# Nanobody design against a Paracoccaceae VOC family protein

The target is a VOC family protein from Paracoccaceae bacterium.

Target sequence: MTENFKPQPGQICWNELNASDLEAAKKFYSEVMGWTSQDMPDYQYTLFLNDGVPVAGYMDIAFIADGDQIPPNWFVYLTVANMDEALAKVNSNGGAVMKEPFHVDNMGTIAIVVDAAKAVVGLVEPD

Starting nanobody, numbered sequentially along its chain: QVQLQESGGGLVQAGGSLRLSCAGSGRGFSSYLMAWFRQAPGKEREFVSSILWSGDSTVYRDSVKGRFTIARDNAANAVYLQMNSLKPEDTAVYYCAAIKIFNGAIYWGQGTQVTVSS

Predicted structure:
Amino acid sequence: MTENFKPQPGQICWNELNASDLEAAKKFYSEVMGWTSQDMPDYQYTLFLNDGVPVAGYMDIAFIADGDQIPPNWFVYLTVANMDEALAKVNSNGGAVMKEPFHVDNMGTIAIVVDAAKAVVGLVEPD
Amino acid sequence: QVQLQESGGGLVQAGGSLRLSCAGSGRGFSSYLMAWFRQAPGKEREFVSSILWSGDSTVYRDSVKGRFTIARDNAANAVYLQMNSLKPEDTAVYYCAAIKIFNGAIYWGQGTQVTVSS
Repeated sequence: MTENFKPQPGQICWNELNASDLEAAKKFYSEVMGWTSQDMPDYQYTLFLNDGVPVAGYMDIAFIADGDQIPPNWFVYLTVANMDEALAKVNSNGGAVMKEPFHVDNMGTIAIVVDAAKAVVGLVEPD
Repeated sequence: QVQLQESGGGLVQAGGSLRLSCAGSGRGFSSYLMAWFRQAPGKEREFVSSILWSGDSTVYRDSVKGRFTIARDNAANAVYLQMNSLKPEDTAVYYCAAIKIFNGAIYWGQGTQVTVSS
């Protein structure tokens, strides 16, 4: 029997490569990790898969605000139970909201914050 | 939160065809990447095919490409696998999976047995 998996609040729920050369990334991770890819044409997004199971996404860094000023990077999304409560805690614990919450169909409510150590991270309240 | 039930398996001669169905219940069927996996006795589960919620992006394992076709009907909360030109090495329990990409959640069906005799 196969075990179901669902990320819980407090866990990392997604990883995303922000870069400027999708074909090089596909080739690299195919050779190094054995990953395959699946394009999502309507979302300008590509999935990386390990034996058919999505493990990460790829986004062209040009679609990120100030993307030409930051290096290609791996980006994480952390799961929160309630976005409003999480953002209040971000603000009261030395962080800041970089991008106010927005909804992404089939994913949830997302915000981008800067933590107290000055790292940029995504927060997701799942739908 | 989604529940999945496969059907359509059975015994078939090599070269024959079967059509598997996966019925979804619960909320949000149309928001999942839907996939078929299979597991032969004593082997690891392996990916067979997947289809994006829009229906327009499909992926196939190389060994089934050209023989199997995945399709979905979001109005009926169903996904299908048409399996043609079946071979003995296709013998396995076939599982339907619903994958919520962004949060990584995966929900599995109970499986349906496919046996291809020579």

Every structure and effect here is computed by comparing predicted complexes, and none is measured.

## 1. F102M, N103D, G104N, I106A

These CDR3 changes are predicted to weaken binding greatly relative to the starting design, the first reference. There, F102 rests on target W14 and M107, N103 meets target P7, and I106 forms a backbone hydrogen bond with target F5. The mutant has no reliable pose, but losing an aromatic ring and adding a charge may suit this largely nonpolar patch poorly.

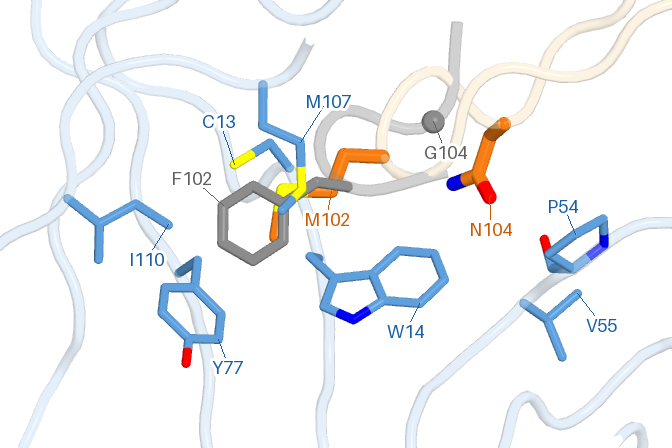
F102M and G104N near target C13, W14 and M107, with old side chains gray, new ones orange and target residues blue. Dashes in these pictures mark polar contacts in a single prediction; the text follows the consensus of the predictions, so the two can differ.

## 2. G104P, I106S, Y107E

Predicted binding weakens with this CDR3 mutant. Proline adds packing on target F5, C13 and W14, where glycine hardly reached. However, S106 trades the backbone bond to target F5 for a bond to target E3, and E107 loses the tyrosine's contact with target N4. Framework hydrogen bonds to target T2 and D51 also go, suggesting a looser hold on the target's N-terminal segment and nearby loop.

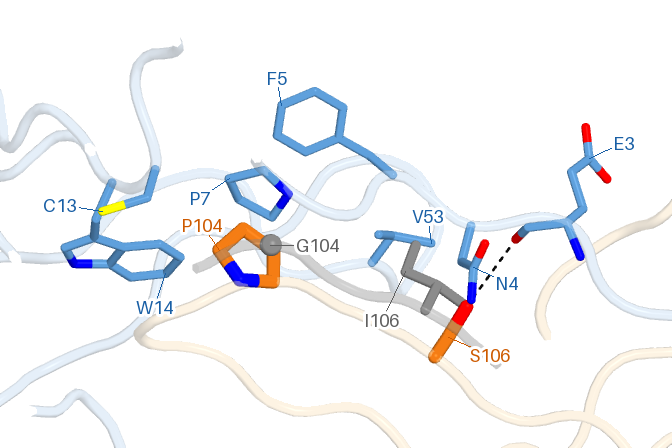
G104P and I106S beside target E3, F5, C13 and W14.

## 3. S50Y, S57T, I101Y, I106N

The mutant is predicted to weaken binding sharply. In the reference, CDR2's S57 hydrogen-bonds to target Q38 and D39, while CDR3's I101 sits against target W14, L47 and P54. Two new tyrosines might crowd the interface, but no dependable pose is available to show it.

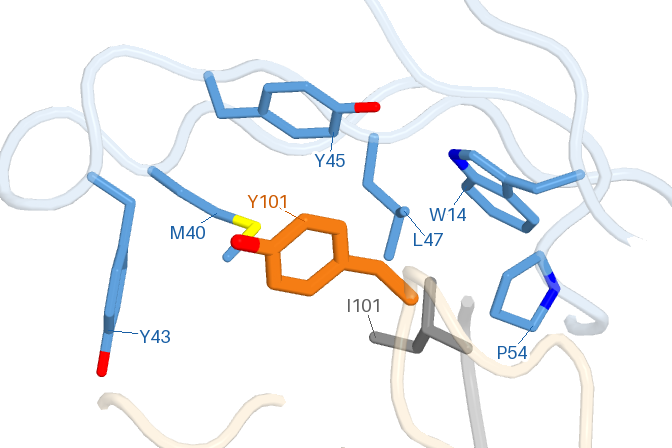
I101Y among target W14, Y45, L47 and P54.

## 4. S57D, V59A, K100Y

Much weaker binding is predicted here. The mutant cannot be placed with confidence, so the cause is uncertain. Aspartate replaces the serine bonded to the backbone of target D39, risking repulsion, and alanine shortens a side chain that lay against target Q38. K100 had only grazed target N106.

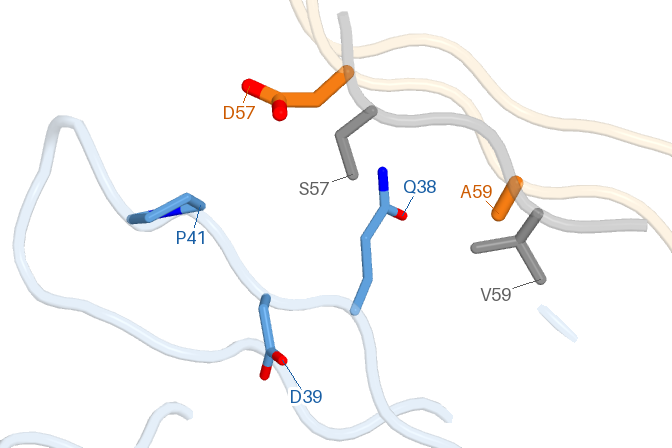
S57D and V59A near target Q38 and D39.

## 5. W53F, N103I, G104R

Together these changes are predicted to strengthen binding, and the mutant becomes the reference. In CDR3, I103 keeps the asparagine's contact with target P7 and adds C13 and M107, a nonpolar setting that suits isoleucine. R104 packs against target F5 and W14 and hydrogen-bonds to the target backbone at I12 and C13, where glycine offered almost nothing.

In CDR2, F53 still covers target M40 and Y43, but gives up the tryptophan's hydrogen bond to Y43 and its contact with target N106. The CDR3 gains probably outweigh this, although no change is tested alone.

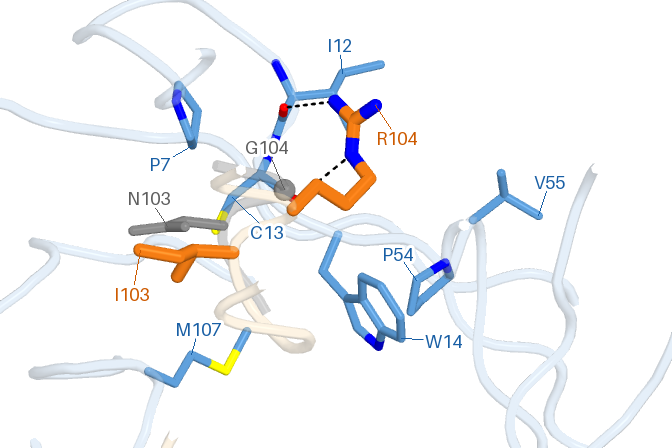
N103I and G104R beside target P7, I12, C13, W14 and M107.

## 6. L52I, V59A, I101F, R104E

This combination is predicted to weaken binding substantially. I52 adds contact with target M40, and F101 extends to target M40 and Y45. Against that, A59 largely releases target Q38, and E104 loses both backbone bonds. A glutamate side chain cannot donate hydrogen bonds to carbonyls as arginine can, which may contribute.

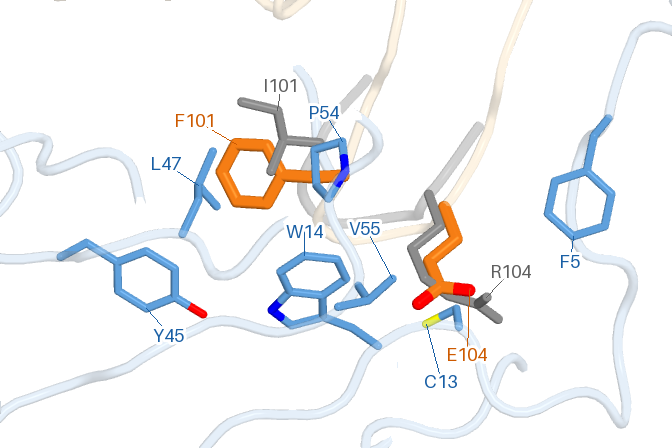
I101F and R104E near target C13, W14, Y45 and L47.

## 7. L52R, S57T, K100R, R104E

The prediction is for far weaker binding, and the pose is unreliable. Glutamate again displaces the arginine bonded to target I12 and C13, while R52 puts a charge where leucine lay against target Q38. Either could matter, as could disturbing S57's bond to Q38 or K100's packing on target N106.

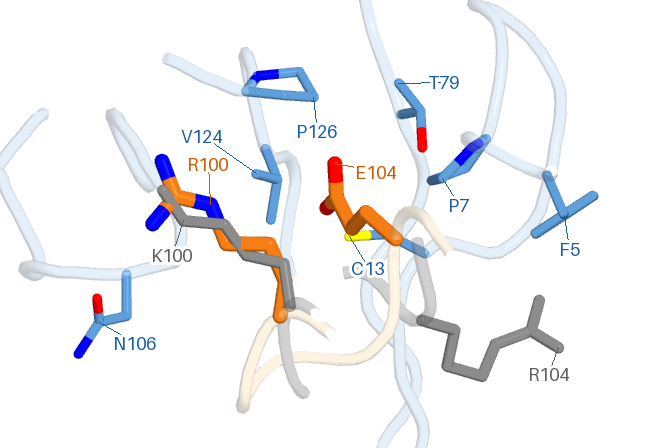
R104E and K100R laid onto the reference pose, near target C13 and N106.

## 8. L33Y, L52I, I99S, Y107L

Binding is predicted to weaken markedly. L33 in CDR1 and I99 in CDR3 both touch target P54 in the reference, and one becomes bulkier as the other turns small and polar. That could spoil the fit around the proline, though the mutant gives no trustworthy structure to check.

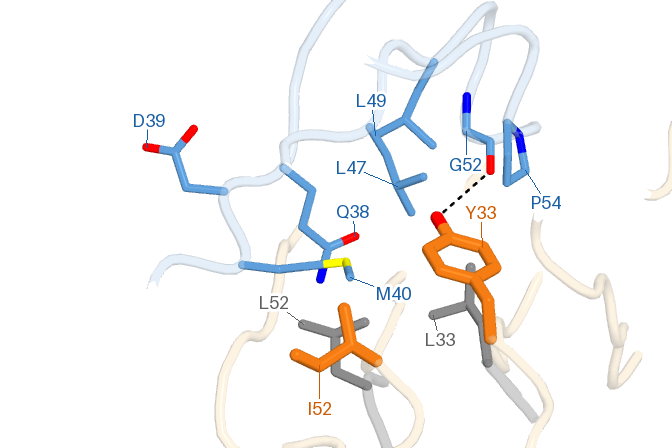
L33Y and L52I near target Q38, M40 and P54.

## 9. I101K, I103F, R104Y, A105Y

These CDR3 changes are predicted to weaken binding severely. Lysine brings a charge to the site between target W14, L47 and P54, and three consecutive aromatic rings replace residues fitted against target F5, K6, P7 and C13. Charge burial and crowding are both plausible, but the pose is too uncertain to tell.

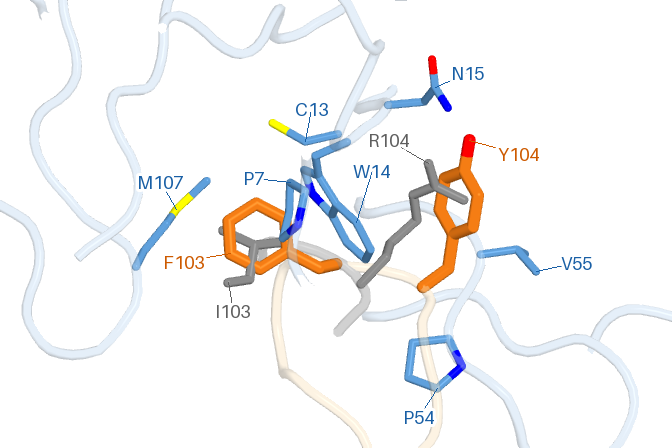
R104Y and I103F near target P7, C13, W14 and M107.

## 10. S31A, V59P, I101F, I103L

The mutant is predicted to weaken binding. F101 again reaches target M40 and Y45, and its neighbor F102 moves off Y45 toward target Y77 and I110. L103 exchanges target C13 for P126, while A31 gains target N106 and P59 keeps target Q38. The extra packing may come at the cost of displacing a well-seated CDR3.

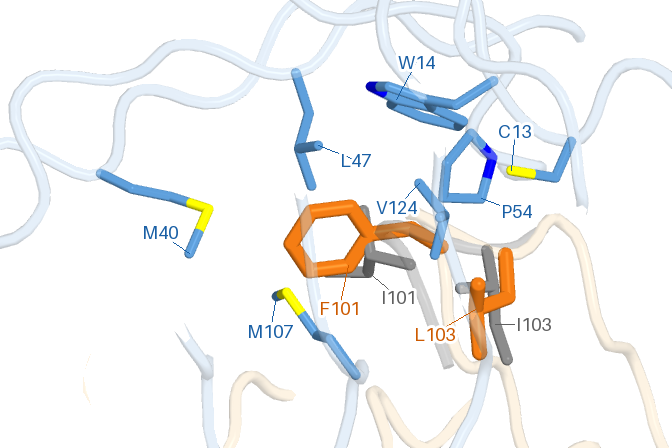
I101F and I103L among target C13, W14, M40 and M107.

## 11. L33S, S57A, V59L, Y107Q

Stronger binding is predicted, and this mutant takes over as the reference. The longer L59 keeps target Q38 and reaches the nonpolar target L49. Q107 retains the tyrosine's packing on target N4 and adds a hydrogen bond, a natural pairing of two amides. Binder D56 also no longer lies close to the like-charged target D42.

These gains apparently outweigh S33's loss of target P54 and A57's loss of the hydrogen bond to target Q38, so neither old contact looks essential.

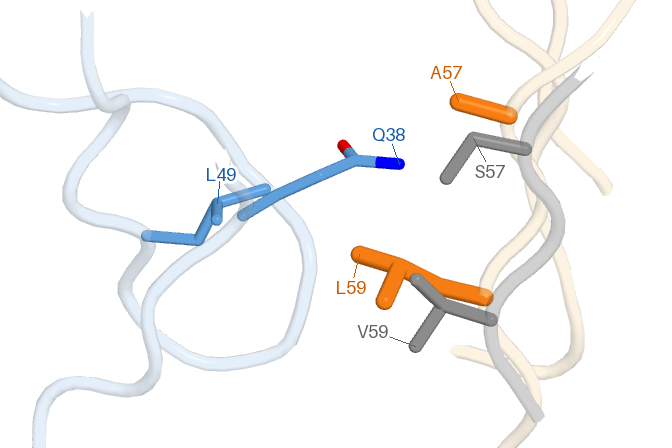
V59L and S57A beside target Q38 and L49.

## 12. L59V, I103G, I106V

Predicted binding weakens steeply. All three side chains shrink: valine at 59 previously fell short of target L49, and glycine at 103 has nothing to lay against target P7, C13 and M107. Lost packing is a reasonable inference, although no reliable pose confirms it.

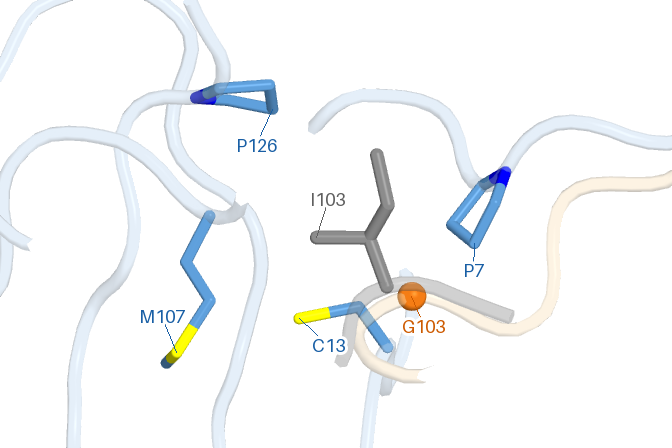
I103G beside target P7, C13, M107 and P126.

## 13. I101W, F102L, R104M

A large weakening of binding is predicted. W101 spreads onto target M40 and Y45, but L102 loses the ring's contacts with target Y45 and N106. M104 bonds to target C13 through its own backbone and lets go of target I12 and F5. A larger residue at 101 does not appear to compensate.

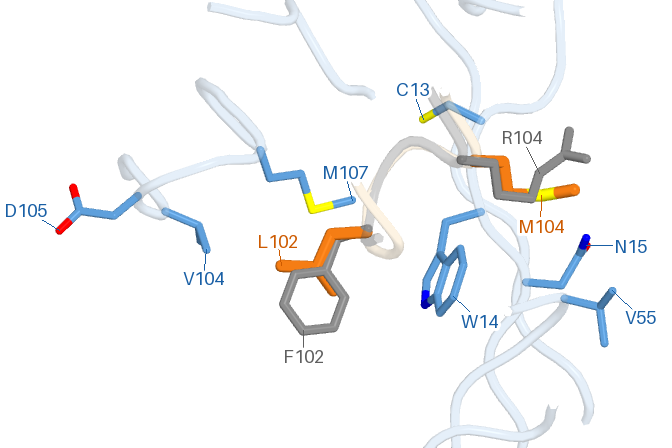
F102L and R104M near target C13, W14 and M107.

## 14. A57F, L59H, R104W

This mutant is predicted to weaken binding considerably, and its placement is uncertain. Histidine is a more polar partner for target L49, phenylalanine adds bulk beside target Q38, and tryptophan is unlikely to reproduce the arginine's bonds to the target backbone.

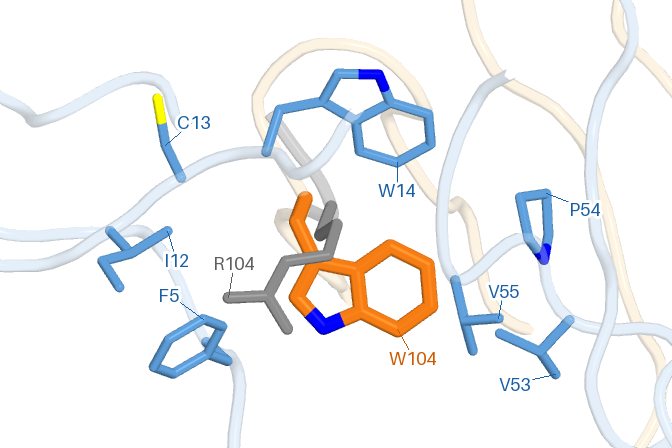
R104W near target F5, I12, C13 and W14.

## 15. S31T, F53Y, I106L

Though conservative, these changes are predicted to weaken binding greatly. Y53 only skims target M40 and Y43, where phenylalanine packed. T31 stays marginal, and L106 keeps the backbone bond to target F5. Elsewhere, binder R104 loses its bond to target I12, and binder D56 again approaches target D42. These small shifts do not fully explain so large an effect.

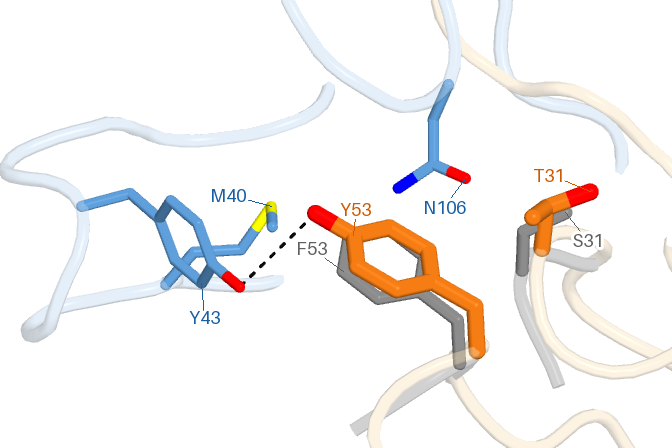
F53Y and S31T near target M40, Y43 and N106.

## 16. T58V, L59F, I101R, A105G

Binding is predicted to be much weaker. R101 forms a salt bridge with target E16 and a hydrogen bond to target Y45, but leaves target L47 and P54. F59 loses target Q38, and G105 loses target K6. The whole nanobody shifts, giving up framework contacts with target T2 and D51, which the salt bridge apparently cannot repay.

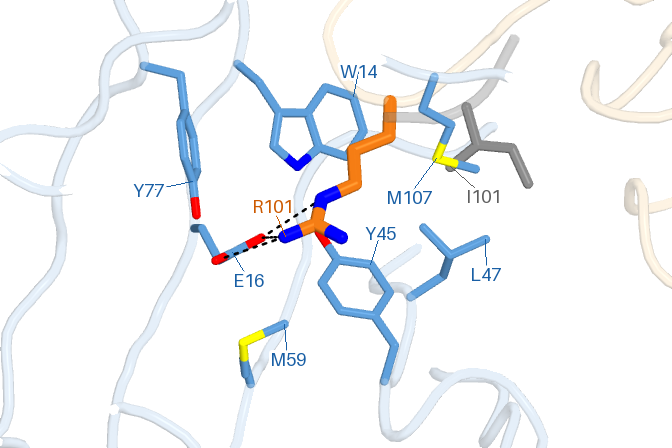
I101R among target W14, E16, Y45 and L47.

## 17. I101M, F102W, R104T, Q107N

These changes are predicted to weaken binding by a wide margin. W102 adds target Y43, but M101 loses target W14 and P54. T104 keeps only a bond to the backbone of target C13, and the shorter N107 no longer hydrogen-bonds to target N4. Reduced cover of target W14 may be part of the cost.

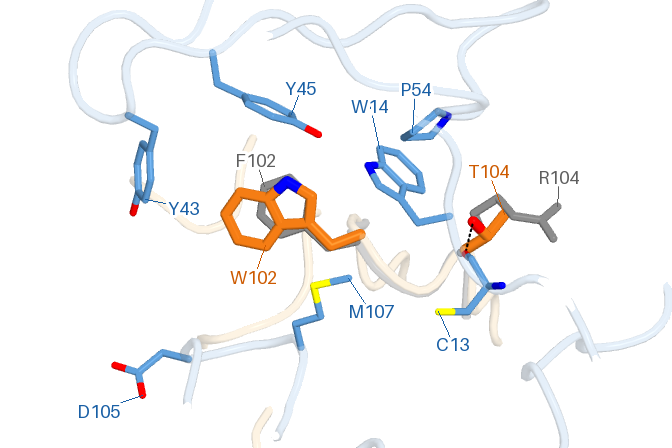
F102W and R104T near target C13, W14, Y43 and Y45.

## 18. I101E, F102L, R104Y, I106V

Far weaker binding is predicted. Y104 gains hydrogen bonds to target N15 and V55, E101 and L102 bond to target N106, and V106 adds packing along the target's N-terminus. Yet E101 leaves target W14 and places a charge beside target L47 and P54, and the bonds to target I12 and D51 disappear. Burying that charge may outweigh the new contacts, which do not themselves explain the result.

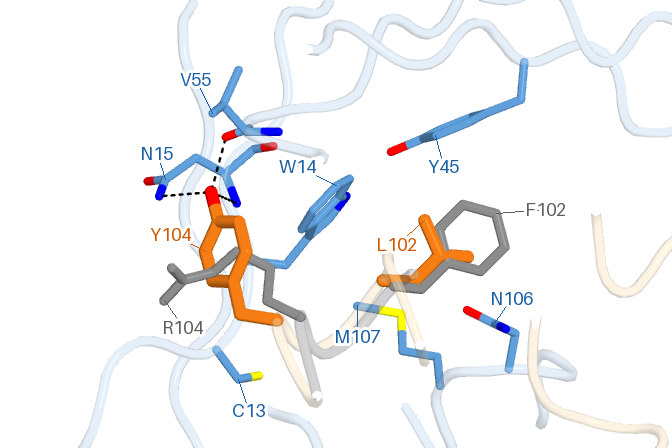
F102L and R104Y near target W14, N15, V55 and N106.

## What the predictions favor

Mutant 11 is the best design, carrying L33S, W53F, S57A, V59L, N103I, G104R and Y107Q. It is predicted to bind far more strongly than the start, with moderate confidence in the modelled interface.

Final sequence: QVQLQESGGGLVQAGGSLRLSCAGSGRGFSSYSMAWFRQAPGKEREFVSSILFSGDATLYRDSVKGRFTIARDNAANAVYLQMNSLKPEDTAVYYCAAIKIFIRAIQWGQGTQVTVSS

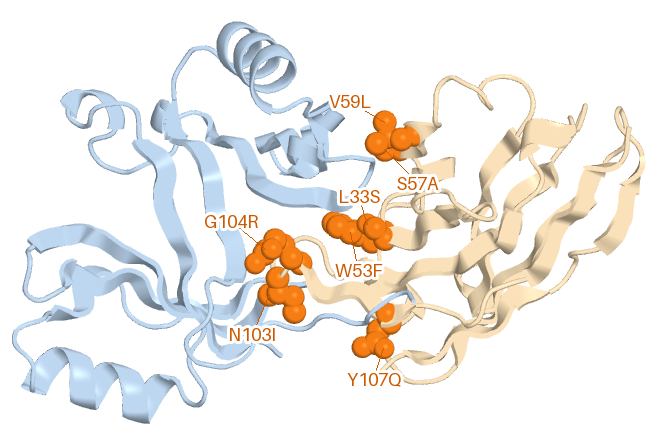
The final complex, with the target pale blue, the binder pale orange and side chains that differ from the start as orange spheres.

Every mutant combines several changes, so preferences at single positions are inferences. The predictions favor a CDR3 fitted around target W14: isoleucine at 101 against target L47 and P54, phenylalanine at 102 against target Y45 and M107, and isoleucine at 103 against target P7 and C13. Arginine at 104 supplies both packing and hydrogen bonds to the target backbone at I12 and C13.

Along the target's N-terminal segment, they favor keeping I106's backbone bond to target F5, glutamine at 107 for target N4, and the W108 contacts. In CDR2, phenylalanine at 53 suits target M40 and Y43, and leucine at 59 spans target Q38 and L49. Framework F47 holds the target's D51 loop.

The predictions argue against charge or extra bulk at 101, stripping the side chain from 103, replacing R104, and adding contacts at the expense of the existing CDR3 and framework fit.